Q: The target is a SET domain-containing protein from Solirubrobacteraceae, possibly a single domain of it.

Target sequence: MPEGLEIKEGPYGRGVFATRAFAAGEAVEHCPTLELPGDEVVGQLGDYVFGSNENEDDVILLLGYGMLYNHSSEANCEYVQEAPRVIMFQTLRAIEPGEELFIDYGEEWWSTRNRKPD

Starting minibinder: SSFILNLYFPNGEYGELEFDSEKDLKRYVIYILQFLLAVRIRDEEKRKESLAEVFRKNYGFSDEEVKAVKEIYEQFGVDPDKVLYLSYQERPSQ

Computed backbone of the complex, before any changes:
Amino acid sequence: MPEGLEIKEGPYGRGVFATRAFAAGEAVEHCPTLELPGDEVVGQLGDYVFGSNENEDDVILLLGYGMLYNHSSEANCEYVQEAPRVIMFQTLRAIEPGEELFIDYGEEWWSTRNRKPD
Amino acid sequence: SSFILNLYFPNGEYGELEFDSEKDLKRYVIYILQFLLAVRIRDEEKRKESLAEVFRKNYGFSDEEVKAVKEIYEQFGVDPDKVLYLSYQERPSQ
């Protein structure tokens, strides 16, 4: 389990929050991933999976807290493919305890789900 | 080899489920995530619907599949609306 994170209700619904300070560029979580055919994911779970860069018919499930980070166009975190089955989340700036961690899903994510960035 | 699903509960409890194949692991992860997500996406207008109805209506779960997910949470003594932390690993057969 990642240290220094908690899941709780915030102004934007349930999200990932820091319980300690993080430095700029610090890894906050290393999420294991599973790749599977997209037609095996039905319902609203489809709004949380990532697309596969290697197979357009596949989706990526992020374990750990990986599908719980909320979006902001002024994100304070980013995610990167650290290894074939690991997506790492890291800070873009120093984070204080109590801050919510946000990512920017990118325009492609929003357009494939017929949604707009906040 | 076998595939181990690691389940971490907010109360500090830990569980493992073992699978003979990665496919079975993935299907089980989908069931758990769909259950947790249904709790998370309920709003005030849908709050009176049972979780069983949410799973059948939004995810196509059968009654048997809903029962199986509920039995997992009963086995580990965790409120079904609690957030799970999940990871997995592969173990060599021996």
């Amino acid at each position: 389990m990642p240290e220094g994170l908690e899941i709780k209700e915030g102004p934007y619904g349930r999200g990932v929050f820091a319980t300690r300070a993080f430095a700029a560029g610090e890894a906050v979580e290393h999420c294991p991933t599973l790749e599977l055919p997209g037609d095996e994911v039905v319902g609203q779970l489809g709004d949380y999976v990532f697309g596969s860069n290697e197979n357009e018919d596949d989706v990526i499930l992020l374990l750990g807290y990986g599908m719980l980070y909320n979006h902001s166009s002024e994100a304070n975190c980013e995610y990167v493919q650290e290894a074939p089955r690991v997506i790492m989340f890291q800070t873009l700036r120093a984070i204080e305890p109590g801050e919510e961690l946000f990512i920017d899903y990118g325009e492609e994510w929003w357009s494939t789900r017929n949604r707009k960035p906040d | 080899s076998s595939f181990i699903l690691n389940l971490y509960f907010p109360n500090g409890e830990y569980g493992e489920l073992e699978f003979d194949s990665e496919k079975d692991l993935k299907r089980y992860v989908i069931y758990i995530l769909q259950f947790l997500l249904a709790v998370r996406i309920r709003d005030e207008e849908k709050r009176k619907e049972s979780l069983a109805e949410v799973f059948r209506k939004n995810y196509g779960f059968s009654d048997e599949e809903v029962k199986a997910v509920k039995e997992i949470y009963e086995q580990f003594g965790v409120d079904p609306d609690k957030v799970l932390y999940l990871s997995y690993q592969e173990r060599p057969s021996q």

A: All structures and binding outcomes here are computed predictions rather than measurements.

Q: The first trial is Y88N. On the binder's third strand, Y88 lies against target P32, T33, L34 and L63 and hydrogen-bonds to the T33 backbone. What happens?

A: Predicted affinity decreases sharply, and the binder cannot be placed reliably. Asparagine is probably too small and polar to cover this largely hydrophobic patch.

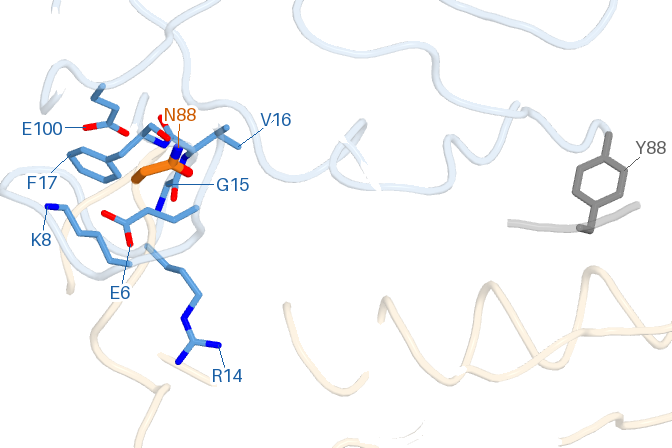
Y88N overlaid on the parent's pose, with the old side chain gray, the new one orange, and target residues including K8, R14 and F17 blue. In every panel, a dashed line is a polar contact in that particular model; the discussion ignores those that don't recur across predictions.

Q: What about I30G/Y59K/L86K? Binder I30, in the first helix, touches target L36; loop residue Y59 meets target V42 and G43; and L86 shares a backbone hydrogen bond with target G64.

A: The calculation strongly disfavors it and finds no dependable binding mode. Glycine may cost both packing and helix stability, but either lysine could also contribute.

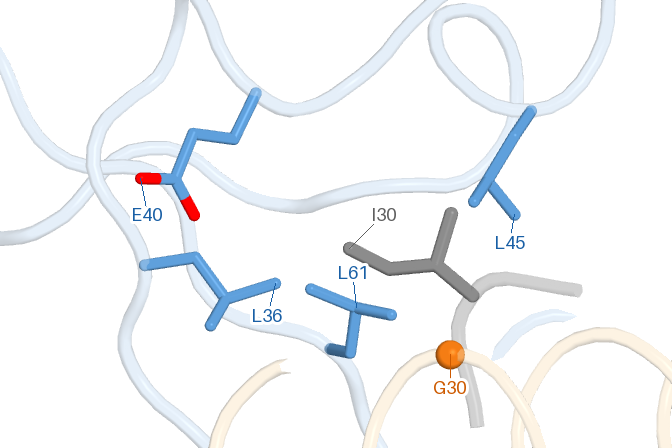
I30G beside target L36, E40, L45 and L61.

Q: Next is R27S/R40P/Y85L. In the first helix, R27 has no lasting contact and R40 rests against the similarly charged target R14. On the third strand, Y85 covers target M1, P2, G64 and Y65.

A: That brings a large predicted loss. Leucine keeps the tyrosine's partners, but P40 only grazes target R14, and binder L37 loses target Q44. Proline distorting the helix end is a plausible cause.

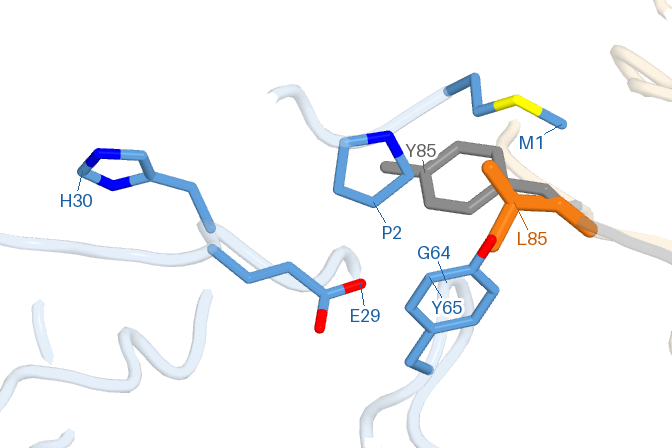
Y85L among target M1, P2, G64 and Y65.

Q: How does I30L fare, replacing the isoleucine that touches target L36?

A: Predicted affinity is essentially unchanged, so the starting design remains the parent, the design that substitutions are made on. Leucine reaches target E40 and L61 as well as L36, without evident benefit.

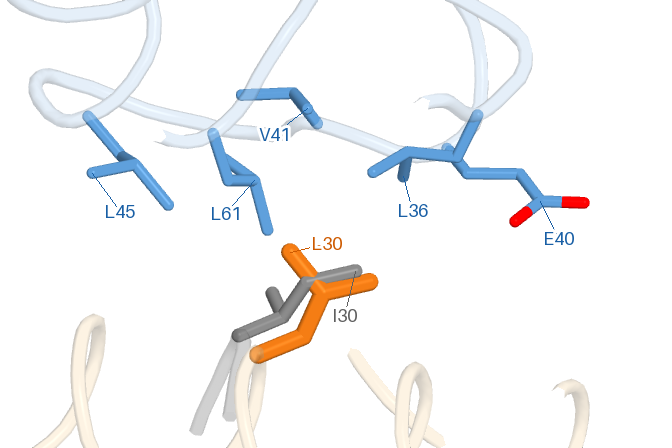
I30L with target L36, E40 and L61.

Q: And D24A/R40M/I41E? Helix residue D24 has no stable contact, R40 sits by target R14, and loop residue I41 touches target Q44.

A: Predicted affinity increases, and this becomes the parent. M40 nestles against target R14 and L68, and its backbone hydrogen-bonds to R14. Neither A24 nor E41 holds a contact, but binder R42 gains a salt bridge to target E9, and Y85 a hydrogen bond to target E29. Relief of charge repulsion probably helps, though no substitution is tested alone.

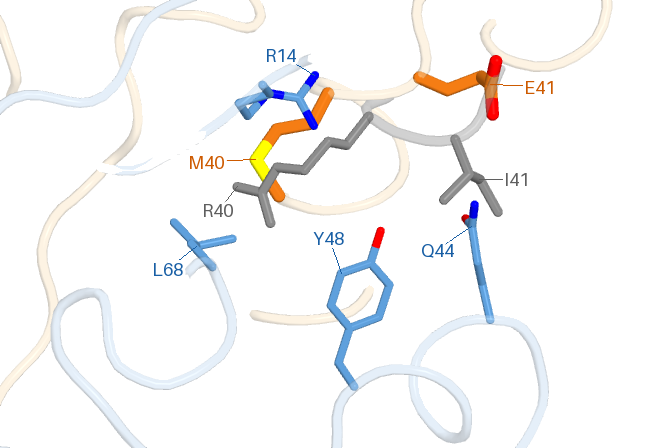
R40M and I41E near target R14, Q44 and L68.

Q: What does Y8F/L25R/E90L do? Y8, on the first strand, touches target M1; helix residue L25 lies on target L34; and E90, on the third strand, pairs with target R85.

A: It is predicted to diminish binding greatly. F8 keeps its partner, but R25 leaves target L34 and sits near the positive target R85. The E90 salt bridge and the Y85 hydrogen bond disappear. Trading hydrophobic packing for repulsion may be the main cost.

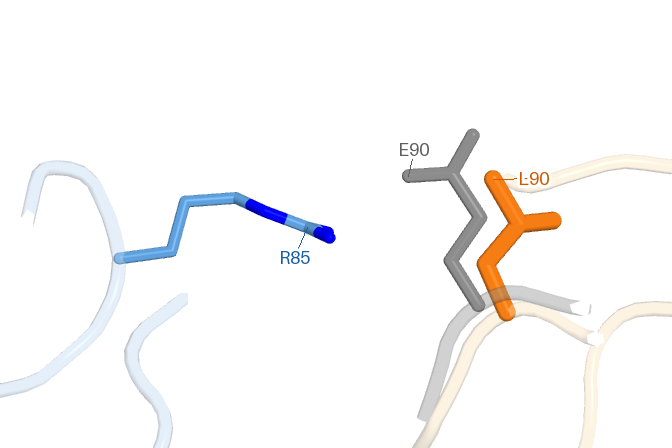
E90L next to target R85.

Q: Then comes M40Q/E90W, changing the methionine on target R14 and L68 and the glutamate paired with target R85.

A: This is inferior by the score. Q40 hydrogen-bonds to target R14 but loses L68, while W90 leans on target R85 without a salt bridge. The links to target E9 and E29 also go. Glutamine may be too polar to replace methionine's packing.

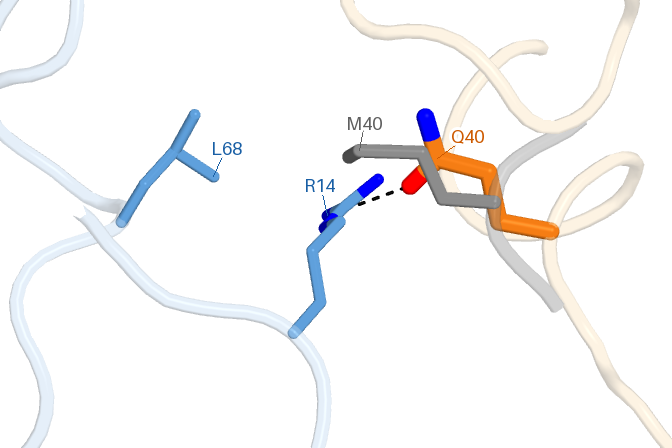
M40Q with target R14 and L68.

Q: How about G15Y/L37F/M40R? G15, on the second strand, has no regular partner; helix residue L37 meets target Q44, L45 and Y48; and M40 touches target R14 and L68.

A: Predicted affinity decreases. Y15 finds no partner, F37 exchanges target Q44 for M67 and L68, and R40 merely brushes Q44. The bonds to target E9 and E29 vanish again. Restoring the positive charge is one suspect, and the bulkier ring another.

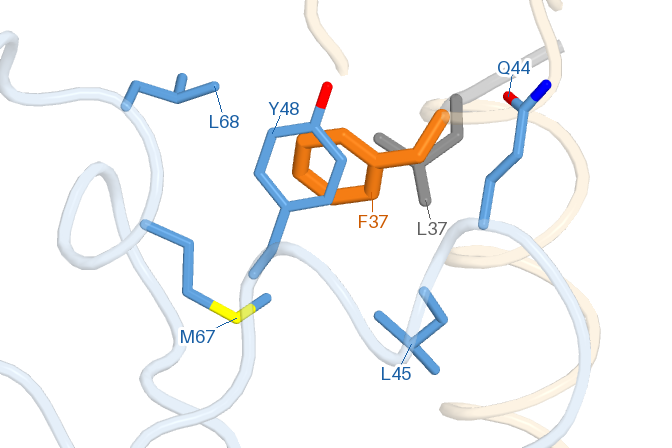
L37F among target Q44, L45, Y48, M67 and L68.

Q: In V29F/D81K, the helix valine rests on target L34, and the loop aspartate skims target I7, K8 and E9. What is the result?

A: A steep predicted loss. F29 adds target L61 and L63, and the K81 backbone bonds to target R14. However, binder L33 loses target L61, and M40 loses its hydrogen bond and target L68. The large ring may displace its neighbors, though the charge reversal could matter too.

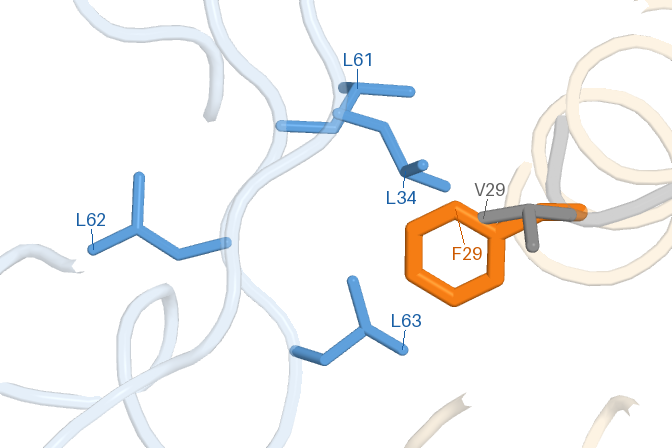
V29F beside target L34, L61 and L63.

Q: What of L5W/Y85S? L5, on the first strand, just reaches target L63. Y85 covers target M1, P2, G64 and Y65 and bonds to E29.

A: The pair is heavily disfavored by the calculation, with no trustworthy bound structure. Serine probably leaves the tyrosine's site unfilled, and tryptophan may crowd its surroundings.

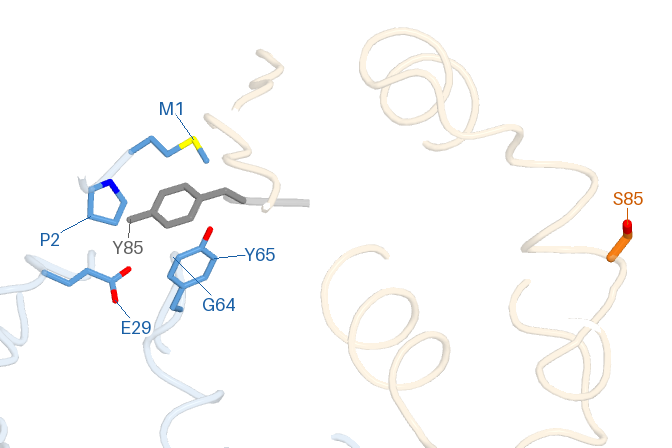
Y85S overlaid on the parent's pose, with target M1, P2, E29, G64 and Y65.

Q: Y85L/E90V changes that same tyrosine, along with the glutamate that pairs with target R85. How does it compare?

A: It is about level with the parent by the score and is not kept. L85 retains the packing without the bond to target E29, and V90 has no consistent contact. Both polar links therefore look dispensable, which suggests that the earlier losses involving Y85L and E90L owe more to the accompanying substitutions.

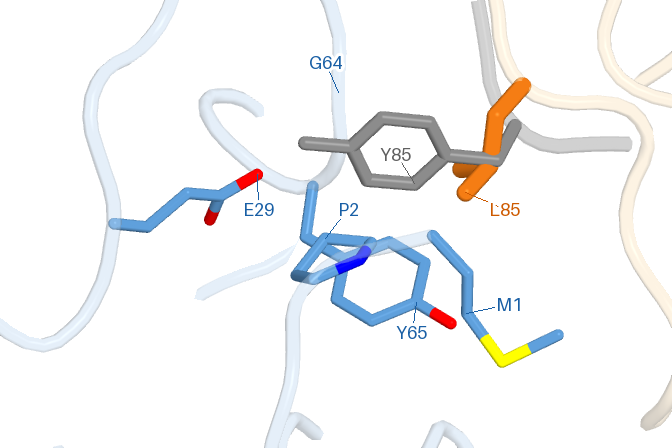
Y85L against target M1, P2, E29, G64 and Y65.

Q: Next is Y8W/L86I/Y88E, all on strands. Y8 touches target M1, the L86 backbone bonds to target G64, and Y88 covers target P32, T33, L34 and L63.

A: Predicted affinity decreases drastically, and the binder's placement becomes uncertain. As with Y88N, a polar replacement for the ring probably suits this patch poorly, although the other substitutions cannot be cleared.

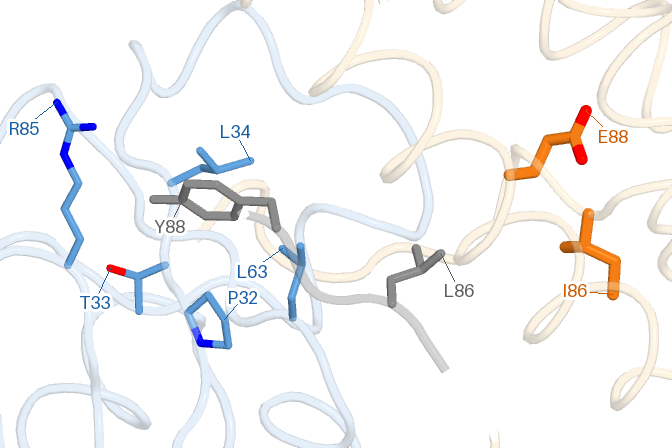
Y88E and L86I overlaid on the parent's pose, with target P32, T33, L34 and L63.

Q: And F3I/L37I/Y85G? F3, on the first strand, grazes target R85; L37 meets target Q44, L45 and Y48; and Y85 occupies the site around target M1 and Y65.

A: It is far inferior by the score, and no reliable complex emerges. Glycine, like serine, presumably leaves position 85 without enough side chain. Beta-branched isoleucine may also fit the helix less well than leucine.

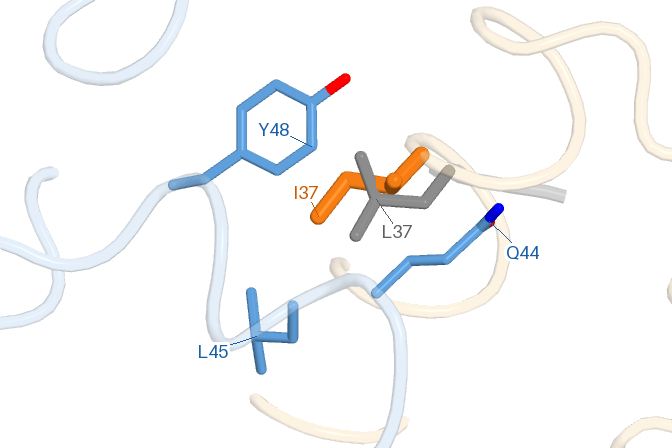
L37I near target Q44, L45 and Y48.

Q: What happens with E41S/Y59A? Both are loop positions: E41 has no persistent contact, and Y59 touches target V42.

A: This is predicted to diminish binding. Neither new residue engages the target, binder L33 loses target M67, and M40 loses its hydrogen bond and target L68. The tyrosine may help seat the binder, though its effect is not isolated.

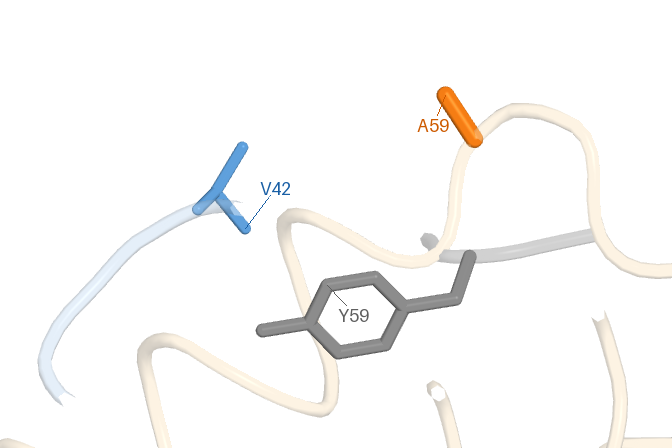
Y59A beside target V42.

Q: I30L now returns, on the parent carrying D24A/R40M/I41E. The isoleucine still touches target L36. What happens here?

A: There is a predicted gain, and I30L joins the parent. Leucine spans target L36 and L61, while binder Q34 slips off target L45. Since the same substitution also reaches L61 in the starting design, where it is neutral, its value seems to depend on the surrounding sequence. The contacts do not show why.

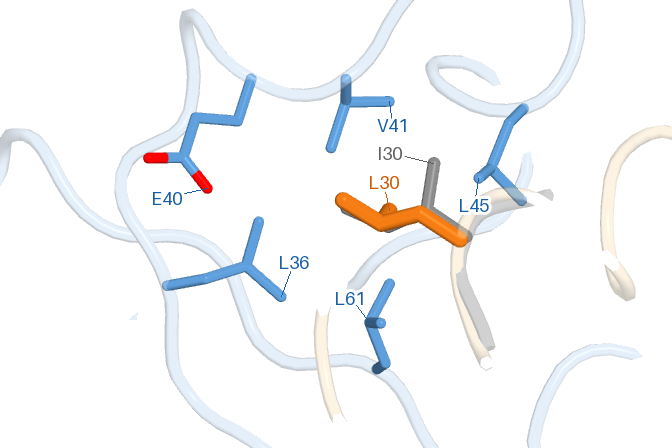
I30L among target L36, L45 and L61.

Q: What about L36V/V83P? The binder's L36, in the first helix, has no sustained contact, and loop residue V83 touches target I7.

A: The pair is predicted to boost binding and is carried forward. P83 still touches target I7, and V36 remains unengaged. Binder L33 actually loses target L61 and M67, and P80 loses a backbone bond to target R14, so contacts do not explain the gain. Proline might stiffen the loop in a useful shape.

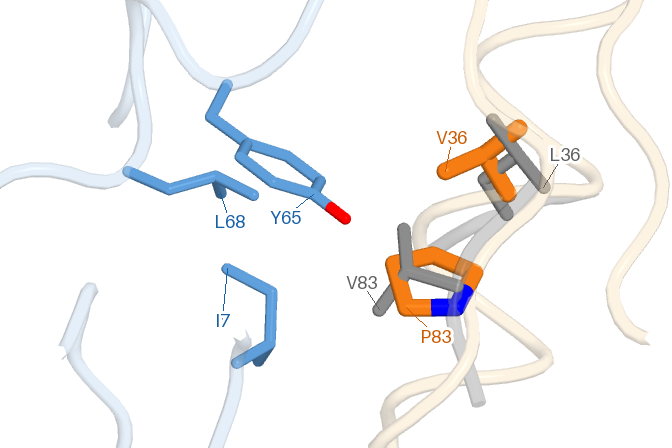
V83P and L36V with target I7, Y65 and L68.

Q: And R47K/S93N? Neither R47, in the second helix, nor S93, near the binder's end, holds a target contact.

A: The calculation disfavors it. The new residues stay unengaged, but binder R42 loses its salt bridge to target E9, Y59 moves from target V42 to E40, and L33 regains target L61. The effect appears indirect, and its cause is unclear.

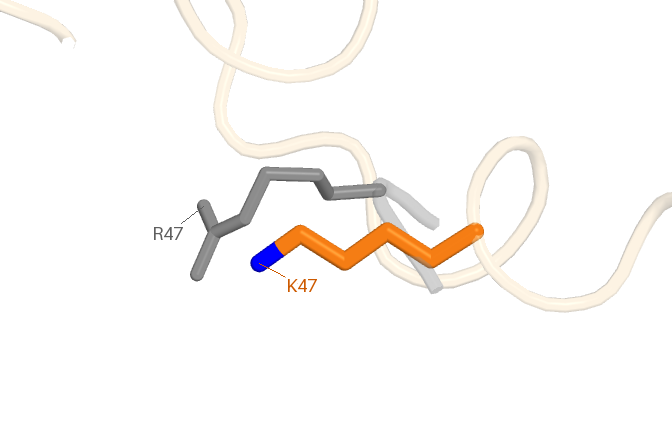
R47K with the old binder overlaid on the new pose and no target residue near enough to draw.

Q: Which design is best overall?

A: The one carrying D24A/I30L/L36V/R40M/I41E/V83P. It is far superior to the start by the score, and its interface is confidently predicted.

Final sequence: SSFILNLYFPNGEYGELEFDSEKALKRYVLYILQFVLAVMERDEEKRKESLAEVFRKNYGFSDEEVKAVKEIYEQFGVDPDKPLYLSYQERPSQ

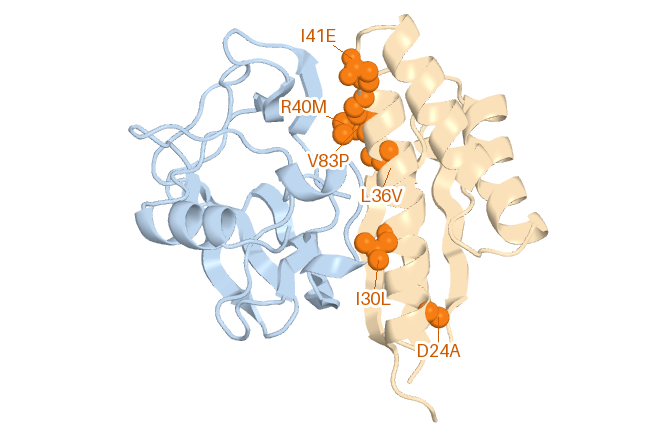
The whole final complex, with the target pale blue, the binder pale orange, and side chains that differ from the start as orange spheres.

Q: So what does this target want from a binder?

A: The predictions favor a helix face of medium-sized hydrophobic side chains: L25 and V29 on target L34, L30 on target L36 and L61, and L33 and L37 around target L45. At the helix end, they prefer uncharged methionine at position 40, beside target R14 and L68.

On the third strand, they favor tyrosine at 88, the backbone bond from 86 to target G64, and a substantial hydrophobic side chain at 85, where leucine appears able to replace tyrosine. In the loops, the best design has Y59 on target V42, P83 on target I7, and R42 paired with target E9.

The predictions argue against polar replacements at 88, tiny residues at 85, 30 or 59, arginine at 25 or 40, proline at 40, and aromatic rings at 29 or 37. Of these warnings, only the one at 88 rests on a substitution made alone; the rest are inferred from combinations.